# A nanobody against a Flavobterium DUF3887 protein

The target is a DUF3887 domain-containing protein from Flavobacterium. Its site combines a helical surface, bearing both hydrophobic and charged side chains, with a neighbouring strand and short loops.

Target sequence: MKKIFYFFTVVLFVSCQFNGTNVNEESKKGEAEKVAEVLYTDIAKQDFKKAEMLFGDKFFEVTTREDLQKMFTMLNEKLGNYKSRKLANWQTTSTVGTNPATNYVLVYTVEYDKFSAEEKIILSKVDDDIKILGYNVNSKAFLN

Starting nanobody (VHH, 112 residues): EVQLVESGGGLVQAGGSLRLSCVASGIYFFFLVEAWYRQPPGNERDWVATIRLSGTNYADSVKGRFTVSRDNAKNTLYLQMNSLEPEDTATYYCWDAQNNIWGQGTLVTVSS

The predicted pose of the binder on its target:
Amino acid sequence: MKKIFYFFTVVLFVSCQFNGTNVNEESKKGEAEKVAEVLYTDIAKQDFKKAEMLFGDKFFEVTTREDLQKMFTMLNEKLGNYKSRKLANWQTTSTVGTNPATNYVLVYTVEYDKFSAEEKIILSKVDDDIKILGYNVNSKAFLN
Amino acid sequence: EVQLVESGGGLVQAGGSLRLSCVASGIYFFFLVEAWYRQPPGNERDWVATIRLSGTNYADSVKGRFTVSRDNAKNTLYLQMNSLEPEDTATYYCWDAQNNIWGQGTLVTVSS
């Protein structure tokens, strides 16, 4: 009878932290879309002070809170009341390792009472919070 | 994608005037914060002026001589430059701060 001895070699793998980049993960898209849902809910209610709370400090490095409030008011005047949105495009980028970071881009086609718009939302994860760092609105309404 | 295109640069004598334009092409953009920067030969980009919904701001070196404005119908940012001095010689860039998008620049040369 041959006795088979399995040598259990305990290999201590030194866990090497590998920095990597993951792109376009569906779970990251979902995280960003939850923030967009709150944004458009607040816009639909014309609760622009509540909508402002979704915007991060980096957005306010170049834009004042007064400018953002004026933006929301002027957009509501020119576009009308929010109706619906459809996700037209998206991109996410996540880095892992010692300095993890997640960045999000969402592009919606948005229907309002008076016009449609293409709206781009740029977000980043800051600590455990996802904040808006950029918000762009493109519409024929601005040609008036 | 958004592209910014500056124009209106050229050679002008000291004391003269130029108006620069920056056109955002390919979209009907609702601006939030836009700026003019300039890069003198061999130097870094320097801030010139900012326009936002709440108003305008200028670098001390251009106050009273330069005026930033916007024509939303044409999606065009302007920089009116008066009383030009040789130190105003630079490549001038427009910048969309929200998206961090730069134009390719327009050269302004002020001869003494």
């Amino acid at each position: 009878m041959k006795k088979i001895f399995y040598f259990f070699t305990v290999v201590l793998f030194v866990s090497c932290q590998f920095n990597g980049t993951n792109v376009n993960e569906e779970s990251k898209k979902g995280e960003a879309e939850k923030v967009a849902e709150v944004l458009y809910t607040d816009i639909a209610k014309q609760d622009f002070k509540k909508a402002e709370m979704l915007f991060g400090d980096k957005f306010f490095e170049v834009t004042t809170r007064e400018d953002l409030q004026k933006m929301f008011t002027m957009l509501n005047e020119k576009l009308g009341n929010y109706k619906s949105r459809k996700l037209a495009n998206w991109q996410t980028t996540s880095t892992v390792g010692t300095n993890p970071a997640t960045n999000y881009v969402l592009v919606y086609t948005v229907e309002y009472d008076k016009f449609s718009a293409e709206e781009k939302i740029i977000l980043s994860k800051v600590d455990d919070d996802i904040k808006i760092l950029g918000y762009n609105v493109n519409s024929k309404a601005f040609l008036n | 994608e958004v592209q910014l295109v500056e124009s209106g640069g050229g050679l002008v004598q000291a004391g003269g005037s130029l108006r620069l334009s920056c056109v955002a092409s390919g979209i009907y953009f609702f601006f939030l914060v836009e700026a003019w920067y300039r890069q003198p030969p061999g130097n870094e980009r320097d801030w010139v002026a900012t326009i936002r919904l709440s108003g305008t701001n200028y670098a001390d070196s251009v106050k009273g001589r330069f005026t930033v404005s916007r024509d939303n119908a044409k999606n065009t940012l302007y920089l009116q430059m008066n009383s030009l001095e040789p130190e105003d010689t630079a490549t001038y860039y427009c910048w969309d701060a929200q998206n961090n998008i730069w134009g390719q620049g327009t050269l302004v040369t002020v001869s003494s």

Numbering is sequential along each chain and follows no antibody scheme. All structures and changes in binding here are predictions, not measurements. Each candidate makes one swap in the baseline, the best binder so far.

## CDR1 and CDR2 at the helical surface

As a variant of the starting baseline, p.Leu32His is predicted to bind about equally well. Binder Leu32 rests against target Thr63, Asp67 and Met71, whereas the more polar histidine only grazes target Asn136. The pose shifts: binder Phe31 takes over from Phe30 against target Met71, and binder Tyr28 loses its backbone hydrogen bond to target Ser139 but gains packing on target Asn138. Gains may offset losses. The baseline keeps Leu32.

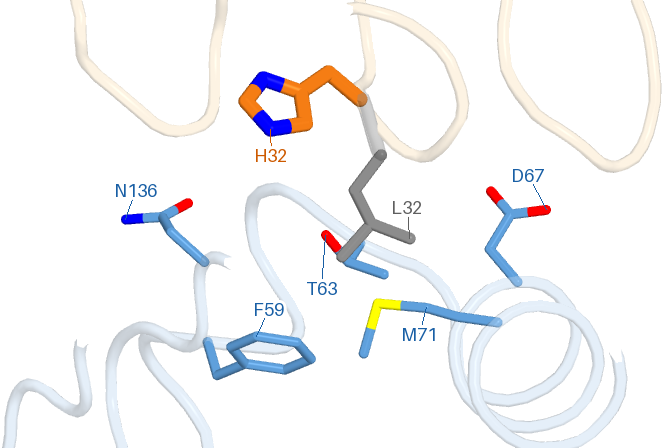
The p.Leu32His swap, with the old side chain gray, the new one orange, and target residues including Thr63, Asp67, Met71 and Asn136 blue. These views use one predicted model apiece and draw its polar contacts as dashes; the text goes by what most predictions agree on, which may be fewer bonds.

Taken on its own, p.Ser54Ile appears to disfavor predicted binding. Binder Ser54 hydrogen-bonds to target Asp67 through both backbone and side chain. The candidate has no reliable pose, but isoleucine lacks the hydroxyl and would plausibly put nonpolar bulk beside a carboxylate.

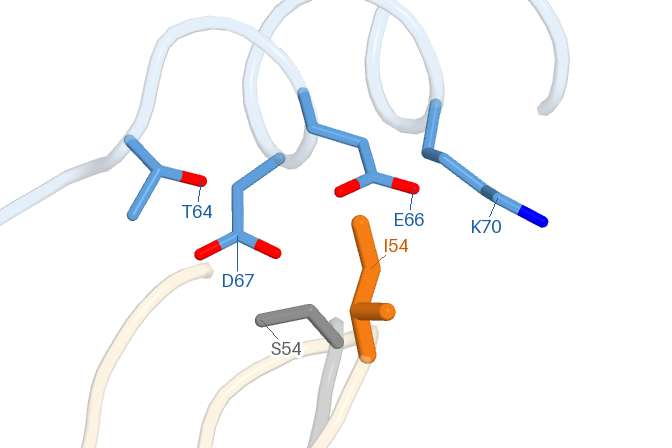
The p.Ser54Ile swap beside target Thr64, Glu66, Asp67 and Lys70.

Against the baseline, p.Leu53Lys likely loses on computed binding. Binder Leu53 lies against target Lys70, Met71 and Met74. The lysine variant cannot be placed with confidence; a positive charge probably sits poorly between methionines and another lysine.

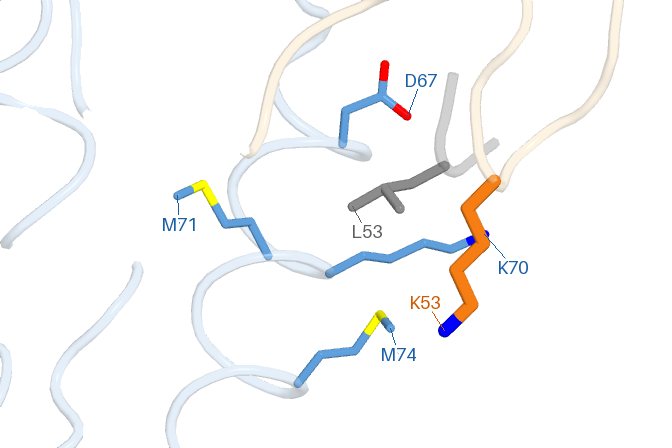
The p.Leu53Lys variant laid onto the baseline pose, with target Lys70, Met71 and Met74.

## Around target Val62

The p.Arg52Ile candidate is a far weaker predicted binder than the baseline. Binder Arg52 hydrogen-bonds to the backbone of target Val62, and both packs and forms a salt bridge with target Asp67. No dependable pose emerges with isoleucine, whose inability to make either polar interaction may explain the drop.

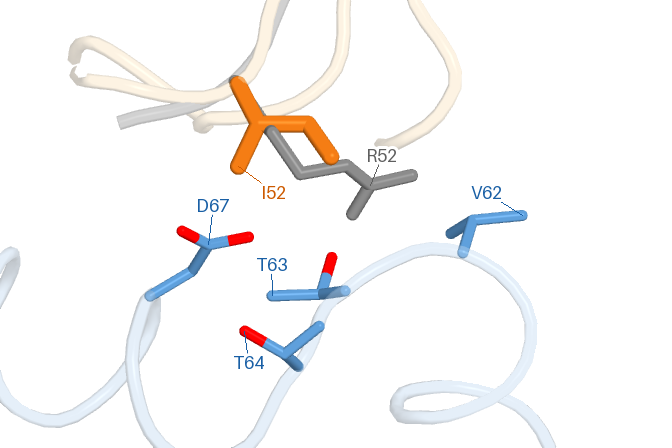
The p.Arg52Ile variant laid onto the baseline pose, with target Val62, Thr63, Thr64 and Asp67.

By itself, p.Ala97Thr appears to disfavor modelled binding. Binder Ala97, in CDR3, sits against target Val62. The larger, more polar threonine may fit that contact less well, although the candidate's pose is too uncertain to tell.

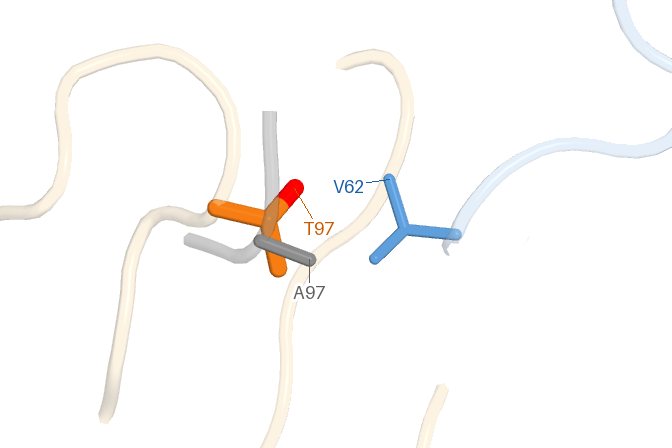
The p.Ala97Thr swap beside target Val62.

## The strand and the methionine patch

Against the baseline, p.Phe29Gln likely wins on predicted binding. Binder Phe29 only brushes target Val137, Asn138 and Phe142, and glutamine touches these and target Asn136 just as lightly. The contacts do not explain the gain; a polar residue may simply suit a position so loosely engaged. Gln29 enters the baseline.

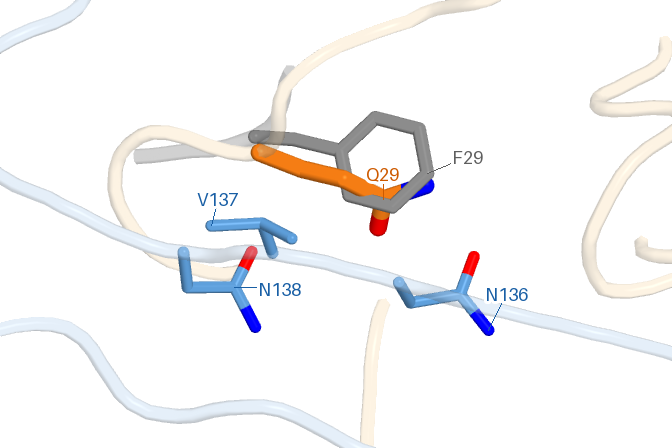
The p.Phe29Gln swap beside target Asn136, Val137 and Asn138.

As a variant of this new baseline, p.Leu53Arg is expected to be a much weaker binder. It removes the leucine that meets target Lys70, Met71 and Met74, and yields no trustworthy pose. Together with the lysine result, this suggests that the patch disfavors a long, positively charged side chain.

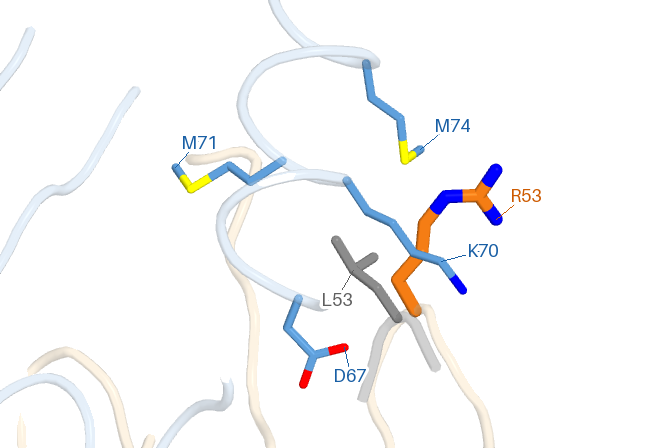
The p.Leu53Arg variant laid onto the baseline pose, with target Lys70, Met71 and Met74.

Taken alone, p.Phe30Asn appears to strongly disfavor computed binding. Binder Phe30 nestles among target Met71, Met74, Leu75 and Phe142, and its backbone hydrogen-bonds with that of target Val137. The candidate has no convincing pose. An amide is probably costly to bury among these hydrophobic side chains.

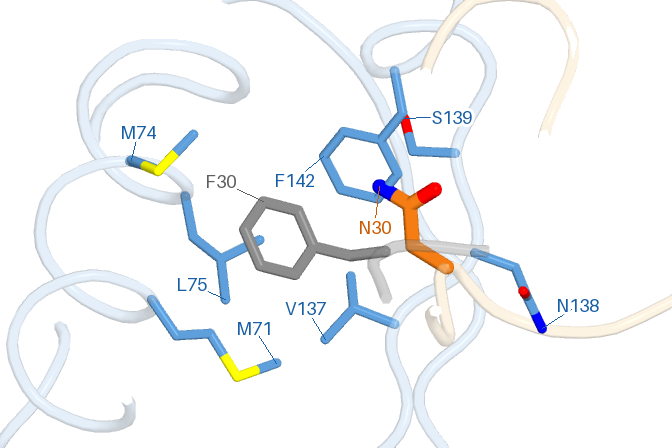
The p.Phe30Asn variant laid onto the baseline pose, with target Met71, Met74, Leu75, Val137 and Phe142.

Against the baseline, p.Phe30Val likely wins on predicted binding by a wide margin. Valine keeps target Met71, Met74 and Phe142, giving up target Leu75 and the backbone bond to target Val137. Elsewhere, the backbones of binder Gly26 and Tyr28 gain hydrogen bonds to target Asn138, and binder framework residue Asn75 reaches target Leu143. Binder Arg52 and Ala97 lose their packing against target Asp67 and Val62, respectively. A smaller hydrophobic residue may let CDR1 settle against the strand while still covering the patch. Val30 is carried forward with Gln29.

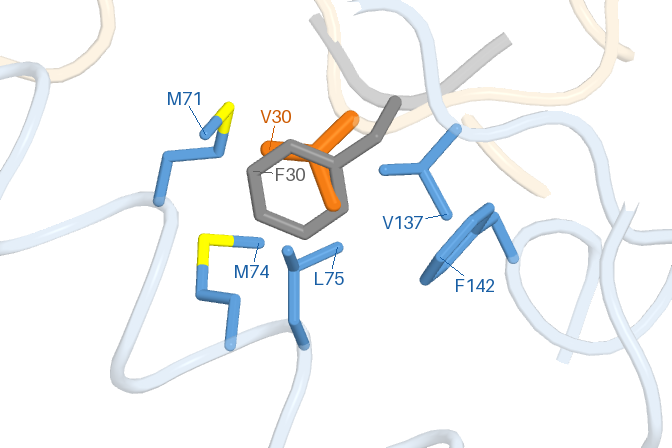
The p.Phe30Val swap among target Met71, Met74, Leu75, Val137 and Phe142.

## CDR1 beside target Asn138

The p.Tyr28Gly candidate is modelled as a far weaker binder than the baseline. Binder Tyr28 lies against target Lys140 and Leu143, with backbone hydrogen bonds to target Asn138 and Ser139. Glycine retains only the Ser139 bond, and binder Gly26 also lets go of target Asn138. New contacts, including a backbone bond between binder Val30 and target Val137, apparently cannot make up for the missing ring and a presumably looser loop.

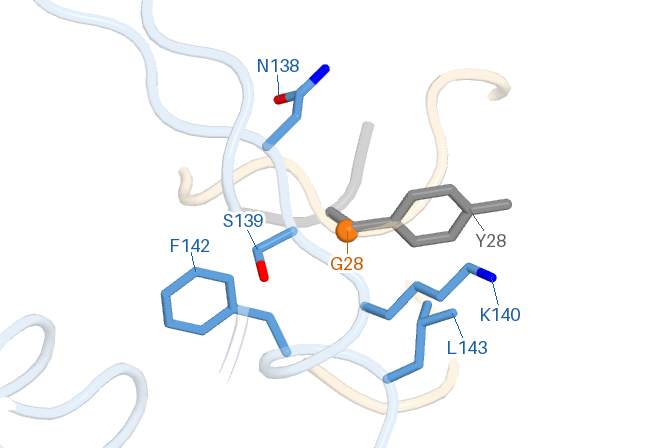
The p.Tyr28Gly swap beside target Asn138, Ser139, Lys140 and Leu143.

On its own, p.Gly26Leu appears to sharply disfavor predicted binding. Binder Gly26 offers target Asn138 a backbone hydrogen bond, while leucine makes no lasting target contact. Binder Tyr28 also loses its bond to that asparagine, and binder Leu53 and Asn75 part from target Met74 and Leu143, respectively. Glycine may allow a backbone shape or close approach that leucine cannot.

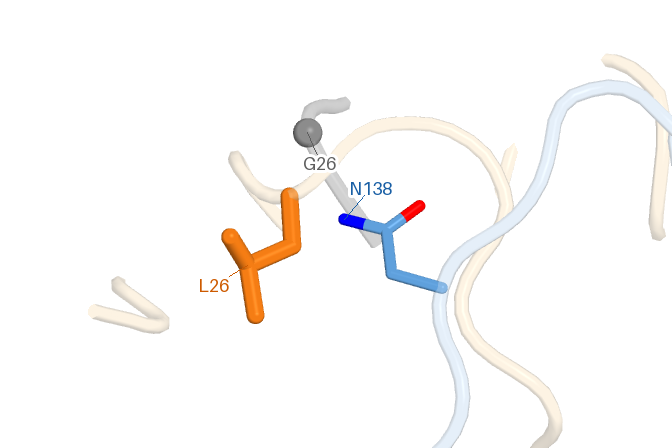
The p.Gly26Leu swap beside target Asn138.

## Around target Asp67

Against the baseline, p.Leu32Met likely wins on computed binding. In this baseline, binder Leu32 contacts target Asp67 and Met71. Methionine keeps both and adds target Thr63 and Leu68, while binder Val33 gains packing against target Val62 and binder Arg52 regains it against target Asp67. A flexible, unbranched hydrophobic chain seems to follow this surface better than leucine, or the histidine that tied earlier. Met32 joins the baseline.

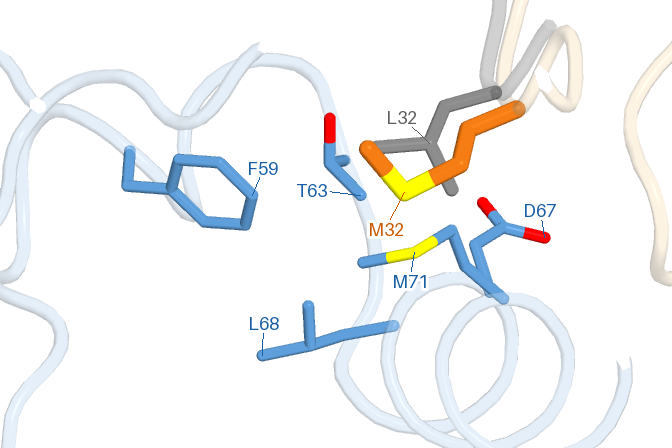
The p.Leu32Met swap among target Phe59, Thr63, Asp67, Leu68 and Met71.

As a variant of the updated baseline, p.Ser54His is a much weaker predicted binder. Binder Ser54 touches target Glu66 and holds target Asp67 through backbone and hydroxyl. Histidine contacts target Thr64, Glu66 and Lys70 and still hydrogen-bonds to Asp67, but the backbone bond disappears. The close approach that serine permits may matter more than broader contact.

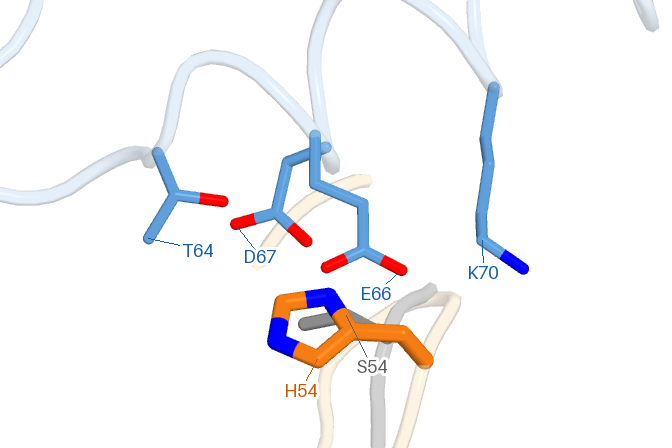
The p.Ser54His swap beside target Thr64, Glu66, Asp67 and Lys70.

Taken by itself, p.Ser54Asp appears to heavily disfavor modelled binding. Aspartate still touches target Asp67, but replaces serine's hydrogen bonds with a nearby negative charge. Binder Met32 also loses target Thr63, Asp67 and Leu68, suggesting that repulsion disturbs the neighbouring packing.

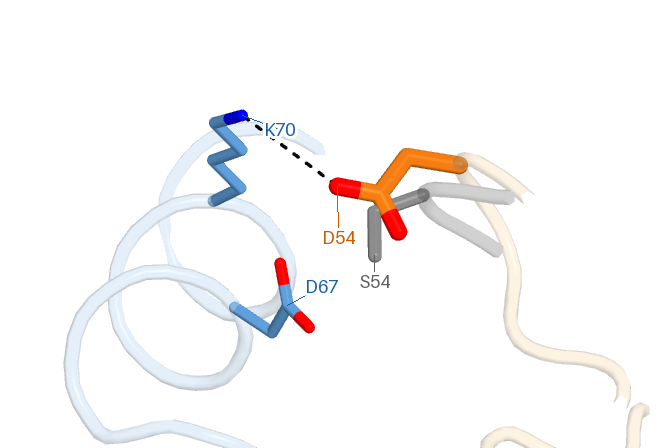
The p.Ser54Asp swap, with the old binder laid onto the new pose, beside target Asp67 and Lys70.

## CDR1 near target Phe142 and Leu143

Against the baseline, p.Val30Gly likely loses heavily on predicted binding. Glycine has no side chain to replace binder Val30 against target Met71, Met74 and Phe142, and the candidate's pose is unresolved. Shrinking this residue seems to help only while enough hydrophobic bulk remains.

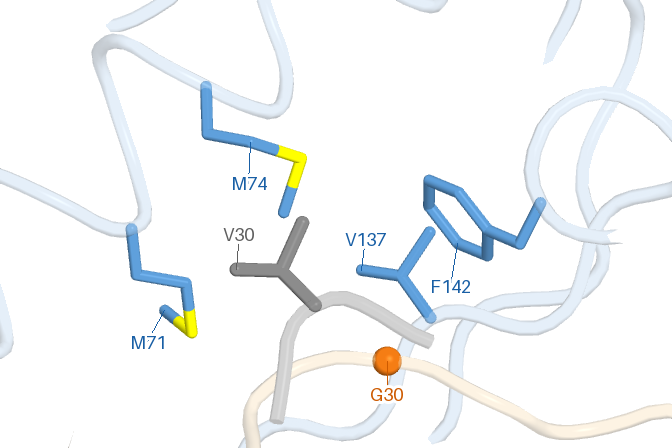
The p.Val30Gly swap beside target Met71, Met74, Val137 and Phe142.

The p.Tyr28Pro candidate is expected to bind more weakly than the baseline. Proline keeps the backbone bond with target Ser139 and meets target Phe142 and Leu143, but loses tyrosine's packing against target Asn138 and Lys140. Its backbone, which lacks an amide hydrogen, no longer bonds to Asn138. Binder Ile27 gains a bond there as binder Gly26 loses one. The retained packing may explain why proline costs less than glycine did.

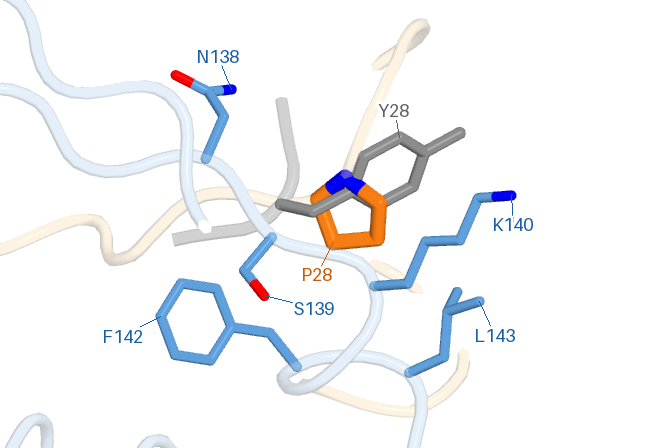
The p.Tyr28Pro swap beside target Asn138, Ser139, Lys140, Phe142 and Leu143.

## The whole interface

The best design carries p.Phe29Gln, p.Phe30Val and p.Leu32Met. It is predicted to bind far better than the starting nanobody, and its interface is modelled with confidence.

Final sequence: EVQLVESGGGLVQAGGSLRLSCVASGIYQVFMVEAWYRQPPGNERDWVATIRLSGTNYADSVKGRFTVSRDNAKNTLYLQMNSLEPEDTATYYCWDAQNNIWGQGTLVTVSS

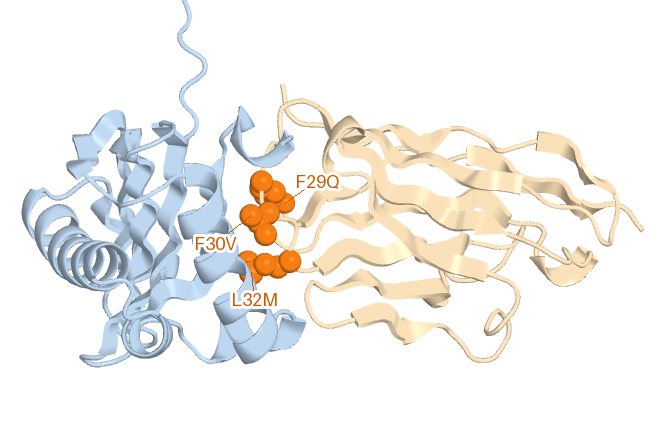
The final complex, with the target pale blue, the binder pale orange and the side chains that differ from the start as orange spheres.

In CDR1, the predictions favor hydrophobic side chains of the right size and shape around target Met71: compact valine at binder position 30 and flexible methionine at 32. Position 30 fares poorly with asparagine or glycine. Toward the strand, they favor glycine at binder position 26 and tyrosine at 28, whose backbones engage target Asn138, with the tyrosine also covering target Lys140 and Leu143. Glutamine is preferred to phenylalanine at the lightly engaged position 29.

In CDR2, they favor binder Arg52 and the small, polar Ser54 as partners for target Asp67, with hydrophobic Leu53 between them facing the target methionines. The changes to avoid are removing the arginine at 52, placing positive charge at 53, and placing bulk or negative charge at 54. In CDR3, they favor small alanine over threonine at binder position 97.